User: The target is an ArsC family reductase from Pseudomonadota, and the binder is a 74-residue minibinder.

Target sequence: MHILYGIKNCDAVKKARQWLNQNGIAYRFHDYRTDGLTLEQLSRLEAGLGWNAMLNRNSASWRQLDCEQQTGLTQEKALRLMLNTPTLIKRPLLDTGSKLILGFKADTYKAEL

Starting binder: QNMTLAEKLREEMFLLRKSLFKITDEIKEKVAKNEKLAEIFEEEKEKFWEKFNKFEDEFEKLVEVVEKIEKANQ

A model of the two together, with the target as the first chain:
Amino acid sequence: MHILYGIKNCDAVKKARQWLNQNGIAYRFHDYRTDGLTLEQLSRLEAGLGWNAMLNRNSASWRQLDCEQQTGLTQEKALRLMLNTPTLIKRPLLDTGSKLILGFKADTYKAEL
Amino acid sequence: QNMTLAEKLREEMFLLRKSLFKITDEIKEKVAKNEKLAEIFEEEKEKFWEKFNKFEDEFEKLVEVVEKIEKANQ
């Protein structure tokens, strides 16, 4: 079972859901905000991708952080930031059971799925 | 009160990123009406931020060494 993580109203997430539906790939959608996110779930994703890859340092949420929040990043701090503010997590994130794919590009999905 | 050297270095990196956000936002606004130029800029900006984030991570490793030295000298 594939799990697509993201935020429901994000354009890239909508495109990913449309692509999966059109290609007959079964999946469950997990909305970071409405479905929540546990440390266990986030840690599992981070173990596969690395917190550096997952953090959206260009997001509006990132720009609102002060110096102490943005600097001195460690795995623990990055996990805490993403857990507290899921809009800091890159989206969509597709878990196929065997691999994790960040972002949506049709060519990438076609090649990897 | 006086900041440690490690704290000053982190603040300098924070201010640098903030300045770069401002500059890239200004460029985005200036190219917004030219669809092809806007697309090119977004692609190059993404590449730039990928490299800058890696640089920032390496810079933090240096700051951690400075921090350890400062604590050892207390």
């Amino acid at each position: 079972m594939h799990i697509l993580y993201g935020i429901k109203n994000c354009d890239a997430v909508k495109k990913a859901r449309q692509w999966l539906n059109q290609n007959g790939i079964a999946y469950r959608f997990h909305d970071y905000r409405t479905d929540g996110l546990t440390l266990e779930q986030l840690s599992r994703l981070e173990a596969g991708l690395g917190w550096n890859a997952m953090l959206n340092r260009n997001s509006a949420s990132w720009r609102q952080l002060d110096c102490e929040q943005q600097t001195g990043l460690t795995q623990e701090k990055a996990l805490r930031l993403m857990l507290n503010t899921p809009t800091l997590i890159k989206r969509p994130l597709l878990d196929t059971g065997s691999k994790l794919i960040l972002g949506f590009k049709a060519d990438t999905y076609k090649a990897e799925l | 009160q006086n900041m440690t050297l490690a704290e000053k270095l982190r603040e300098e990196m924070f201010l640098l990123r903030k300045s770069l956000f401002k500059i890239t936002d200004e460029i985005k606004e200036k190219v917004a009406k030219n669809e092809k130029l806007a697309e090119i800029f977004e692609e190059e900006k993404e590449k730039f931020w990928e490299k800058f984030n890696k640089f920032e991570d390496e810079f933090e490793k240096l700051v951690e060494v400075v921090e350890k030295i400062e604590k050892a000298n207390q």

What is the site like?

Model: It spans helices and loops between target Asn52 and Gly72, mixing charged and polar side chains with hydrophobic ones. Every structure and binding effect discussed here is computed rather than measured.

User: What does Phe14Asp/Phe21Tyr do in the binder's first helix?

Model: The starting design has no reliable placement on the target, so neither phenylalanine has known partners. This candidate underperforms the start in silico. Its own placement is also uncertain, so contacts cannot explain why.

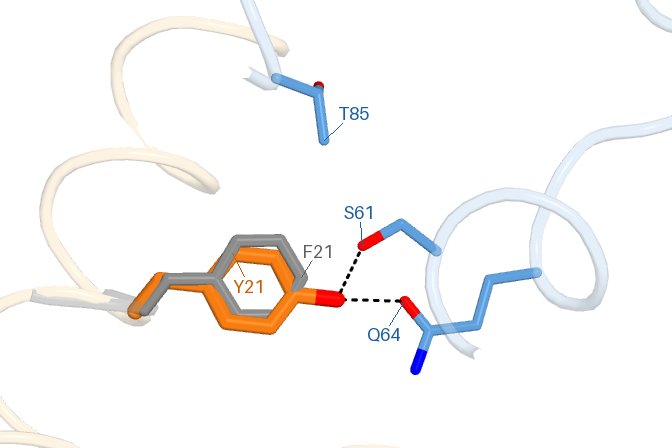
Phe21Tyr is shown near target Ser61, Gln64 and Thr85, with the old side chain gray, the new one orange and the target's residues blue. Only one of the repeated predictions is pictured each time, with dashes for its possible hydrogen bonds; a bond that most other predictions lack is treated as absent in the text.

User: And Phe14Met alone?

Model: Against the start, where Phe14 has no assignable contacts, the change is predicted to be harmful. Methionine is hydrophobic but more flexible than the ring, and no dependable interface emerges.

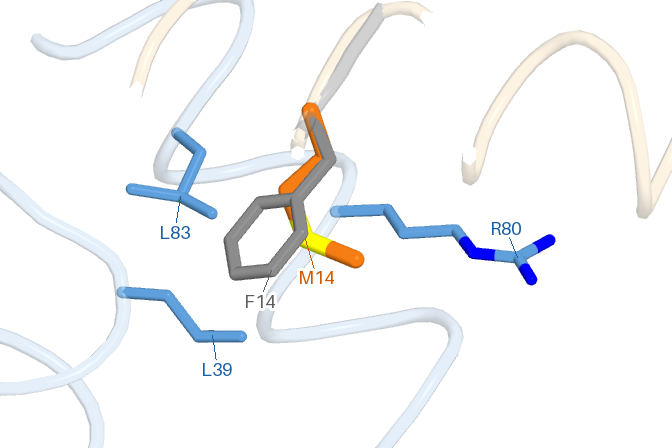
Phe14Met appears with target Leu39, Arg80 and Leu83.

User: What about Asn53Trp, in the second helix?

Model: Asn53's partners are likewise unknown. The candidate underperforms in silico, and the large aromatic side chain leaves the binder's position unresolved.

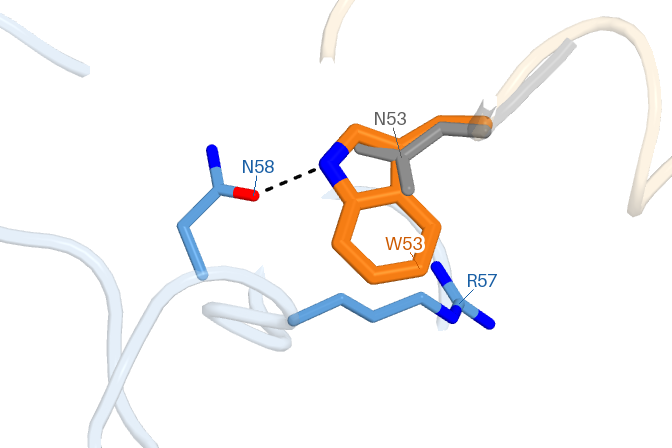
Asn53Trp is drawn beside target Arg57 and Asn58.

User: How does the charge reversal Arg17Glu fare?

Model: This first-helix arginine has no established partner, and replacing it is predicted to be harmful. The docking stays too uncertain to blame any particular charge pair.

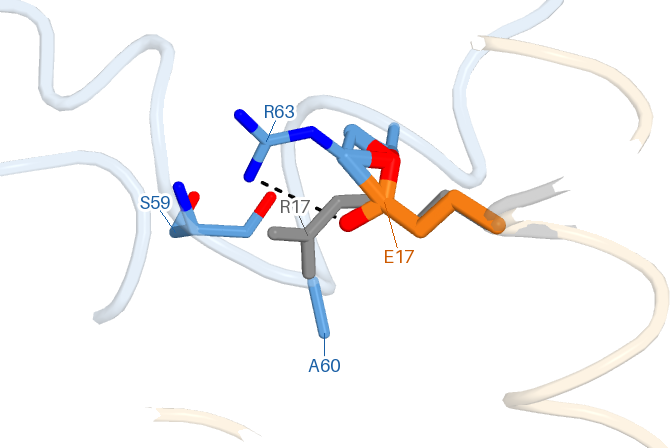
Arg17Glu is shown with target Ser59, Ala60 and Arg63.

User: What happens with Phe14Ile/Phe21Tyr/Asp57Gln?

Model: These positions span both helices, with no trustworthy contacts beforehand. The combination underperforms the start in silico, and the model offers no structural explanation.

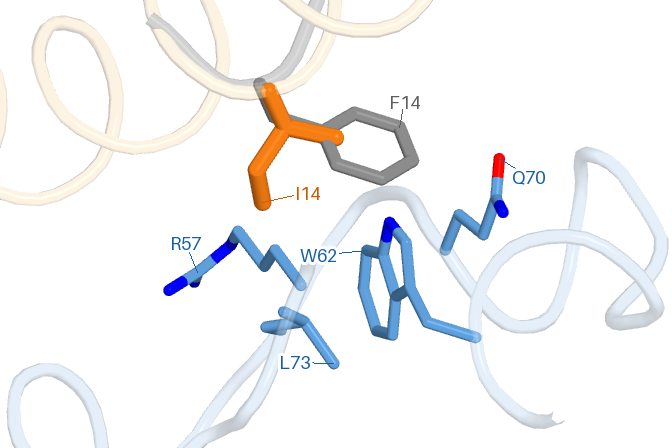
Phe14Ile appears with target Arg57, Trp62, Gln70 and Leu73.

User: And Arg10Leu/Trp49Gln/Glu60His?

Model: Arg10 lies in the first helix and the others in the second, all without defined partners. Together the changes are predicted to be harmful. The placement remains unsettled, and the start is still the best design so far.

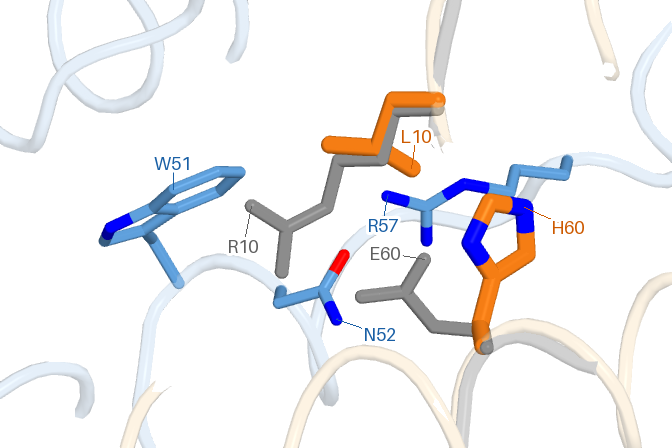
Glu60His and Arg10Leu are drawn with target Trp51, Asn52 and Arg57.

User: What does Asp57Asn do?

Model: Binder Asp57, in the second helix, has no contacts that can be trusted. This candidate outperforms the start in silico and becomes the best design so far. The binder now takes a defined position, with its Asn57 hydrogen bonding to target Asn52 and Arg57. Asparagine keeps aspartate's size but drops the charge and can donate as well as accept hydrogen bonds, which may suit this polar patch.

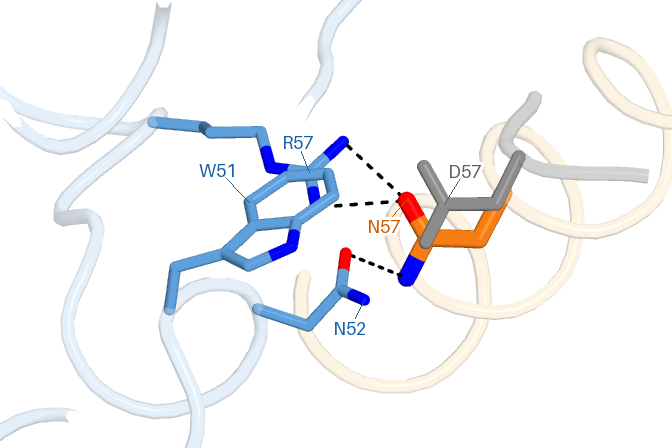
Asp57Asn is shown with target Trp51, Asn52 and Arg57.

User: Building on that, what about Phe21Tyr alone?

Model: Binder Phe21 rests against target Asn58 and Arg63. Adding the hydroxyl is predicted to be helpful, and the change is kept. Tyr21 still leans on Arg63 and hydrogen bonds to the backbone of target Arg57, a plausible source of the gain. Binder Arg17 also settles against that arginine, while binder Asn57 loses its bond to it. The earlier candidates containing Tyr21 also replace Phe14 and lack Asn57, so they do not isolate its effect.

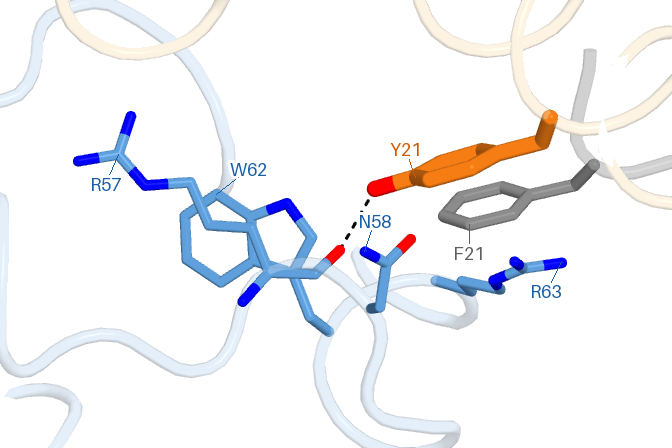
Phe21Tyr appears among target Arg57, Asn58, Trp62 and Arg63.

User: How about Phe14Ile/Arg17Met/Asn53Asp?

Model: Binder Phe14 lies against target Asp66, Cys67 and Gln70. Binder Arg17 and Asn53 both touch target Arg57, with Arg17 bringing like charges close. The candidate underperforms by a wide margin in silico and has no reliable placement. Lost packing may outweigh any relief from repulsion, though no single change can be blamed.

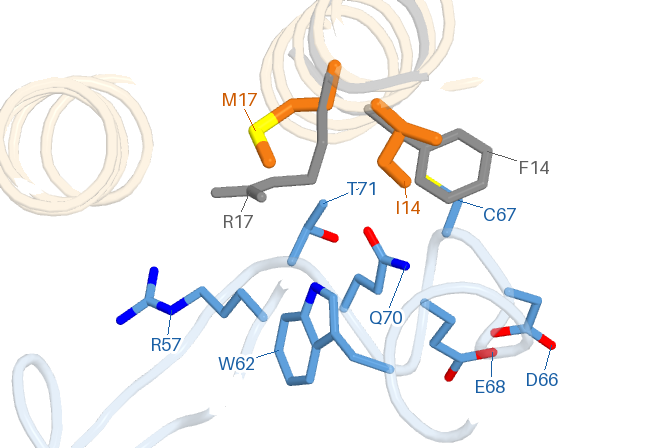
Phe14Ile and Arg17Met are drawn with target residues including Arg57, Trp62, Asp66, Cys67 and Gln70.

User: What comes of Met13Gly/Trp49Leu/Val65Glu?

Model: Binder Met13 in the first helix and Val65 in the second make no lasting target contact, while Trp49 only grazes target Asn58. The set outperforms the best design so far in silico, and all three changes carry forward. Leu49 fits against Asn58, whereas Gly13 and Glu65 remain without steady partners.

Binder Asn53 gains a hydrogen bond to target Asn58. Binder Arg17 trades its packing and like-charge encounter with target Arg57 for a hydrogen bond to that residue's backbone and contact with target Trp62, while Tyr21 loses its backbone bond. The smaller leucine may let the helices seat differently, but its share cannot be separated.

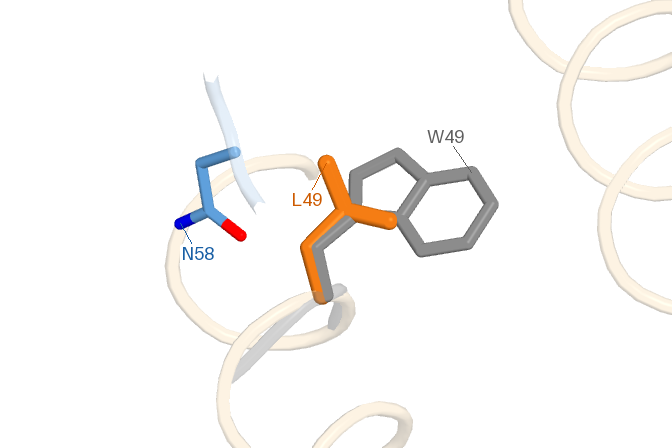
Trp49Leu is shown beside target Asn58.

User: What about Leu49Ala/Asn53His?

Model: Binder Leu49 contacts target Asn58, and binder Asn53 hydrogen bonds to it while touching target Arg57. The pair is predicted to be very harmful, and the docking becomes uncertain. Alanine may be too short to pack, or histidine may fail to reproduce the amide's bonding geometry.

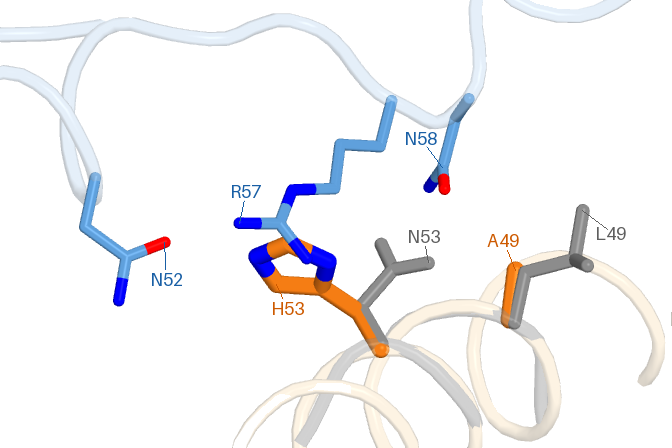
Asn53His and Leu49Ala appear with target Asn52, Arg57 and Asn58.

User: And Glu11Ser/Tyr21Phe/Glu46Asp?

Model: In the first helix, Glu11 brushes target Cys67 and Tyr21 rests on target Arg63; in the second, Glu46 brushes target Asn58. In silico, this candidate underperforms heavily. The replacements keep those contacts, but binder Asn53 loses its hydrogen bond to Asn58. Meanwhile, binder Glu56 gains a salt bridge with target Arg57, and binder Asn57 a hydrogen bond to target Asn52. The lost bond may matter, but the contacts do not readily explain so large a drop.

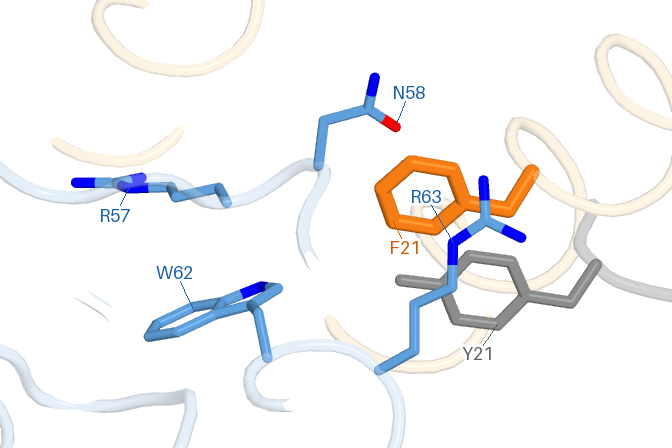
Tyr21Phe is drawn with target Arg57, Asn58, Trp62 and Arg63.

User: What does Phe14Arg do?

Model: The binder's ring sits against target Asp66, Cys67 and Gln70. Swapping it for arginine is predicted to be strongly harmful. Although arginine could in principle pair with Asp66, no dependable binding arrangement remains, suggesting that this patch prefers a flat, nonpolar surface.

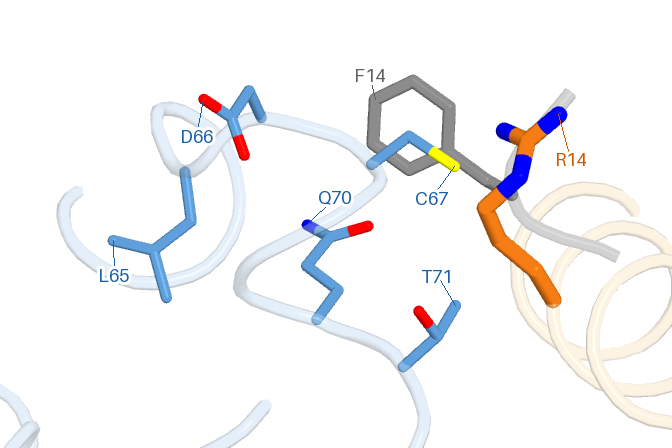
Phe14Arg is shown with target Leu65, Asp66, Cys67, Gln70 and Thr71.

User: How does Arg10Leu/Asp25Tyr/Asn53Tyr fare?

Model: Binder Arg10 lies along target Thr71 and Gly72, Asp25 in the same helix forms a salt bridge with target Arg63, and Asn53 engages target Arg57 and Asn58. The candidate greatly underperforms in silico and cannot be placed with confidence. Removing the salt bridge or crowding position 53 could each contribute.

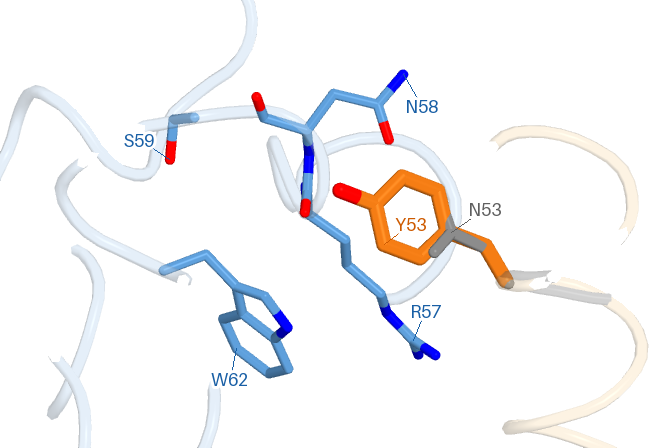
Asn53Tyr appears with target Arg57, Asn58, Ser59 and Trp62.

User: And Arg10Thr/Glu60Ser?

Model: Binder Arg10 contacts the target loop at Thr71 and Gly72, while Glu60 only just reaches Gly72. Shortening both is predicted to be very harmful, leaving the binder's position unresolved. Losing arginine's long reach is a plausible cause, but neither change is tested alone.

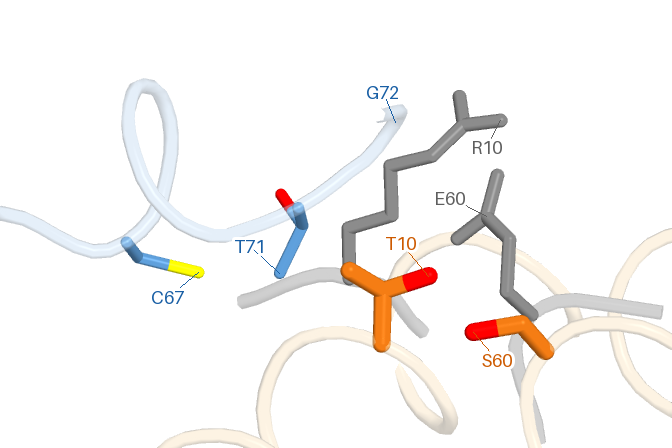
Arg10Thr and Glu60Ser are drawn with target Cys67, Thr71 and Gly72.

User: What happens with Ser19Lys/Glu50Asp?

Model: Ser19, in the first helix, has no steady target partner, and Glu50, in the second, skims target Asn58. This pair is predicted to be helpful, giving a new best design so far. Asp50 hydrogen bonds to Asn58, while Lys19 makes no persistent contact. The shorter acid may position its carboxylate better for the target's amide, though an indirect contribution from lysine remains possible.

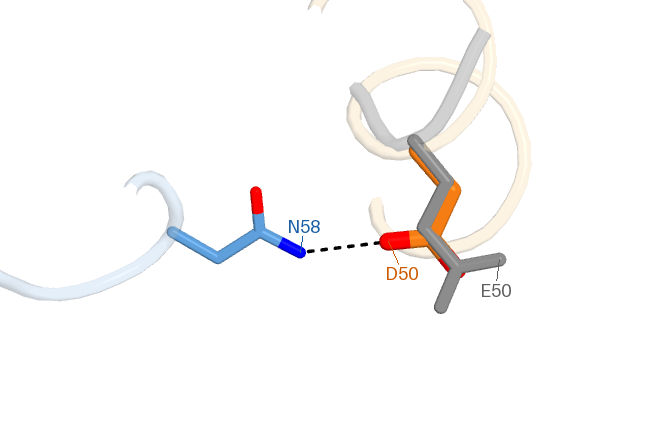
Glu50Asp is shown beside target Asn58.

User: What about Leu49Val?

Model: Binder Leu49 nestles against target Asn58. With valine there, the candidate underperforms sharply in silico. Val49 hardly reaches Asn58, the hydrogen bonds that binder Glu46 and Asp50 make to that residue disappear, and binder Arg17 loses contact with target Trp62. Valine is shorter and branches closer to the backbone, so leucine's reach probably supports the surrounding contacts.

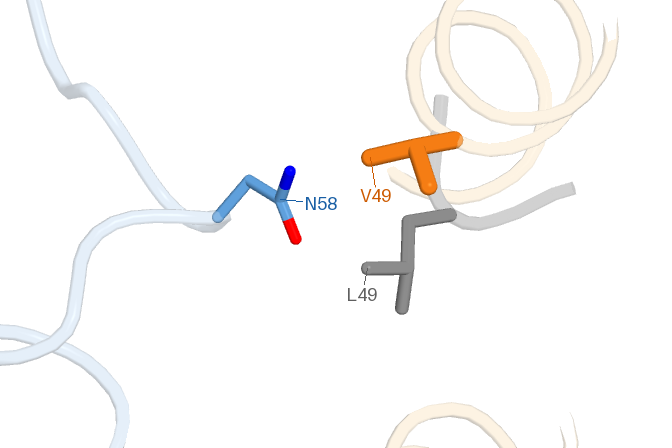
Leu49Val appears next to target Asn58.

User: And Phe14His/Asn57Ser?

Model: Binder Phe14 covers target Asp66, Cys67 and Gln70, and in the current design binder Asn57 again hydrogen bonds to target Arg57. The changes are predicted to be highly harmful, with no reliable placement afterward. Histidine may be too polar or serine too short; their effects cannot be separated.

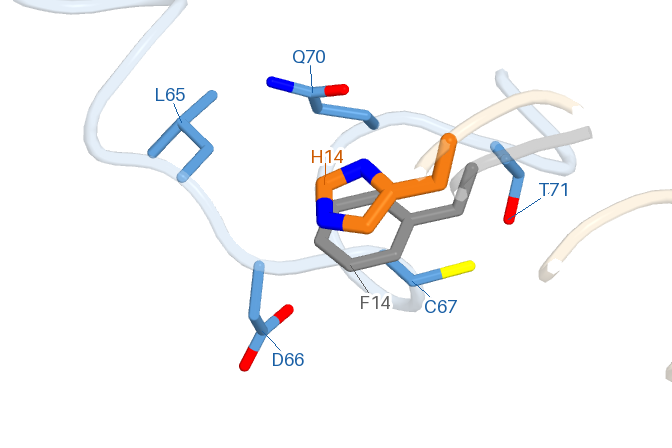
Phe14His is drawn with target Leu65, Asp66, Cys67, Gln70 and Thr71.

User: Which design is best overall?

Model: The one carrying Met13Gly/Ser19Lys/Phe21Tyr/Trp49Leu/Glu50Asp/Asp57Asn/Val65Glu. It far outperforms the start in silico, and its interface is predicted with confidence.

Its sequence is: QNMTLAEKLREEGFLLRKKLYKITDEIKEKVAKNEKLAEIFEEEKEKFLDKFNKFENEFEKLVEEVEKIEKANQ

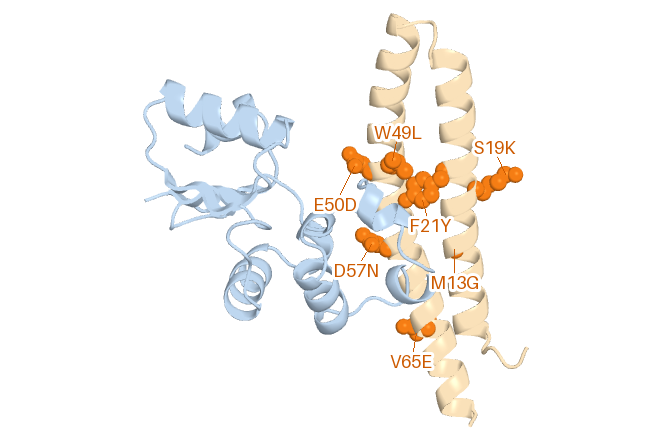
The whole complex shows the target in pale blue and the binder in pale orange, with side chains that differ from the start as orange spheres.

User: What does this target want from a binder?

Model: On the binder's first helix, the predictions favor long or aromatic side chains: Arg10 along target Thr71 and Gly72, Phe14 against target Asp66, Cys67 and Gln70, and Arg17 reaching target Trp62 and the Arg57 backbone. Tyr21 rests on target Arg63, whose charge is met by the binder's acidic Asp25.

On the second helix, they favor a medium-sized hydrophobic residue among hydrogen-bonding ones. Leu49 sits against target Asn58 while binder Glu46, Asp50 and Asn53 bond to it. At binder position 57, a neutral amide is preferred over aspartate and bonds to target Arg57.

The clearest things to avoid, judging by single changes, are arginine at binder position 14 and valine at 49. Met14, Glu17 and Trp53 are also disfavored, though only tested in the poorly placed starting binder. The predictions further favor keeping Arg10 and Asp25 and avoiding histidine, tyrosine or aspartate at position 53, but that evidence comes only from combined changes.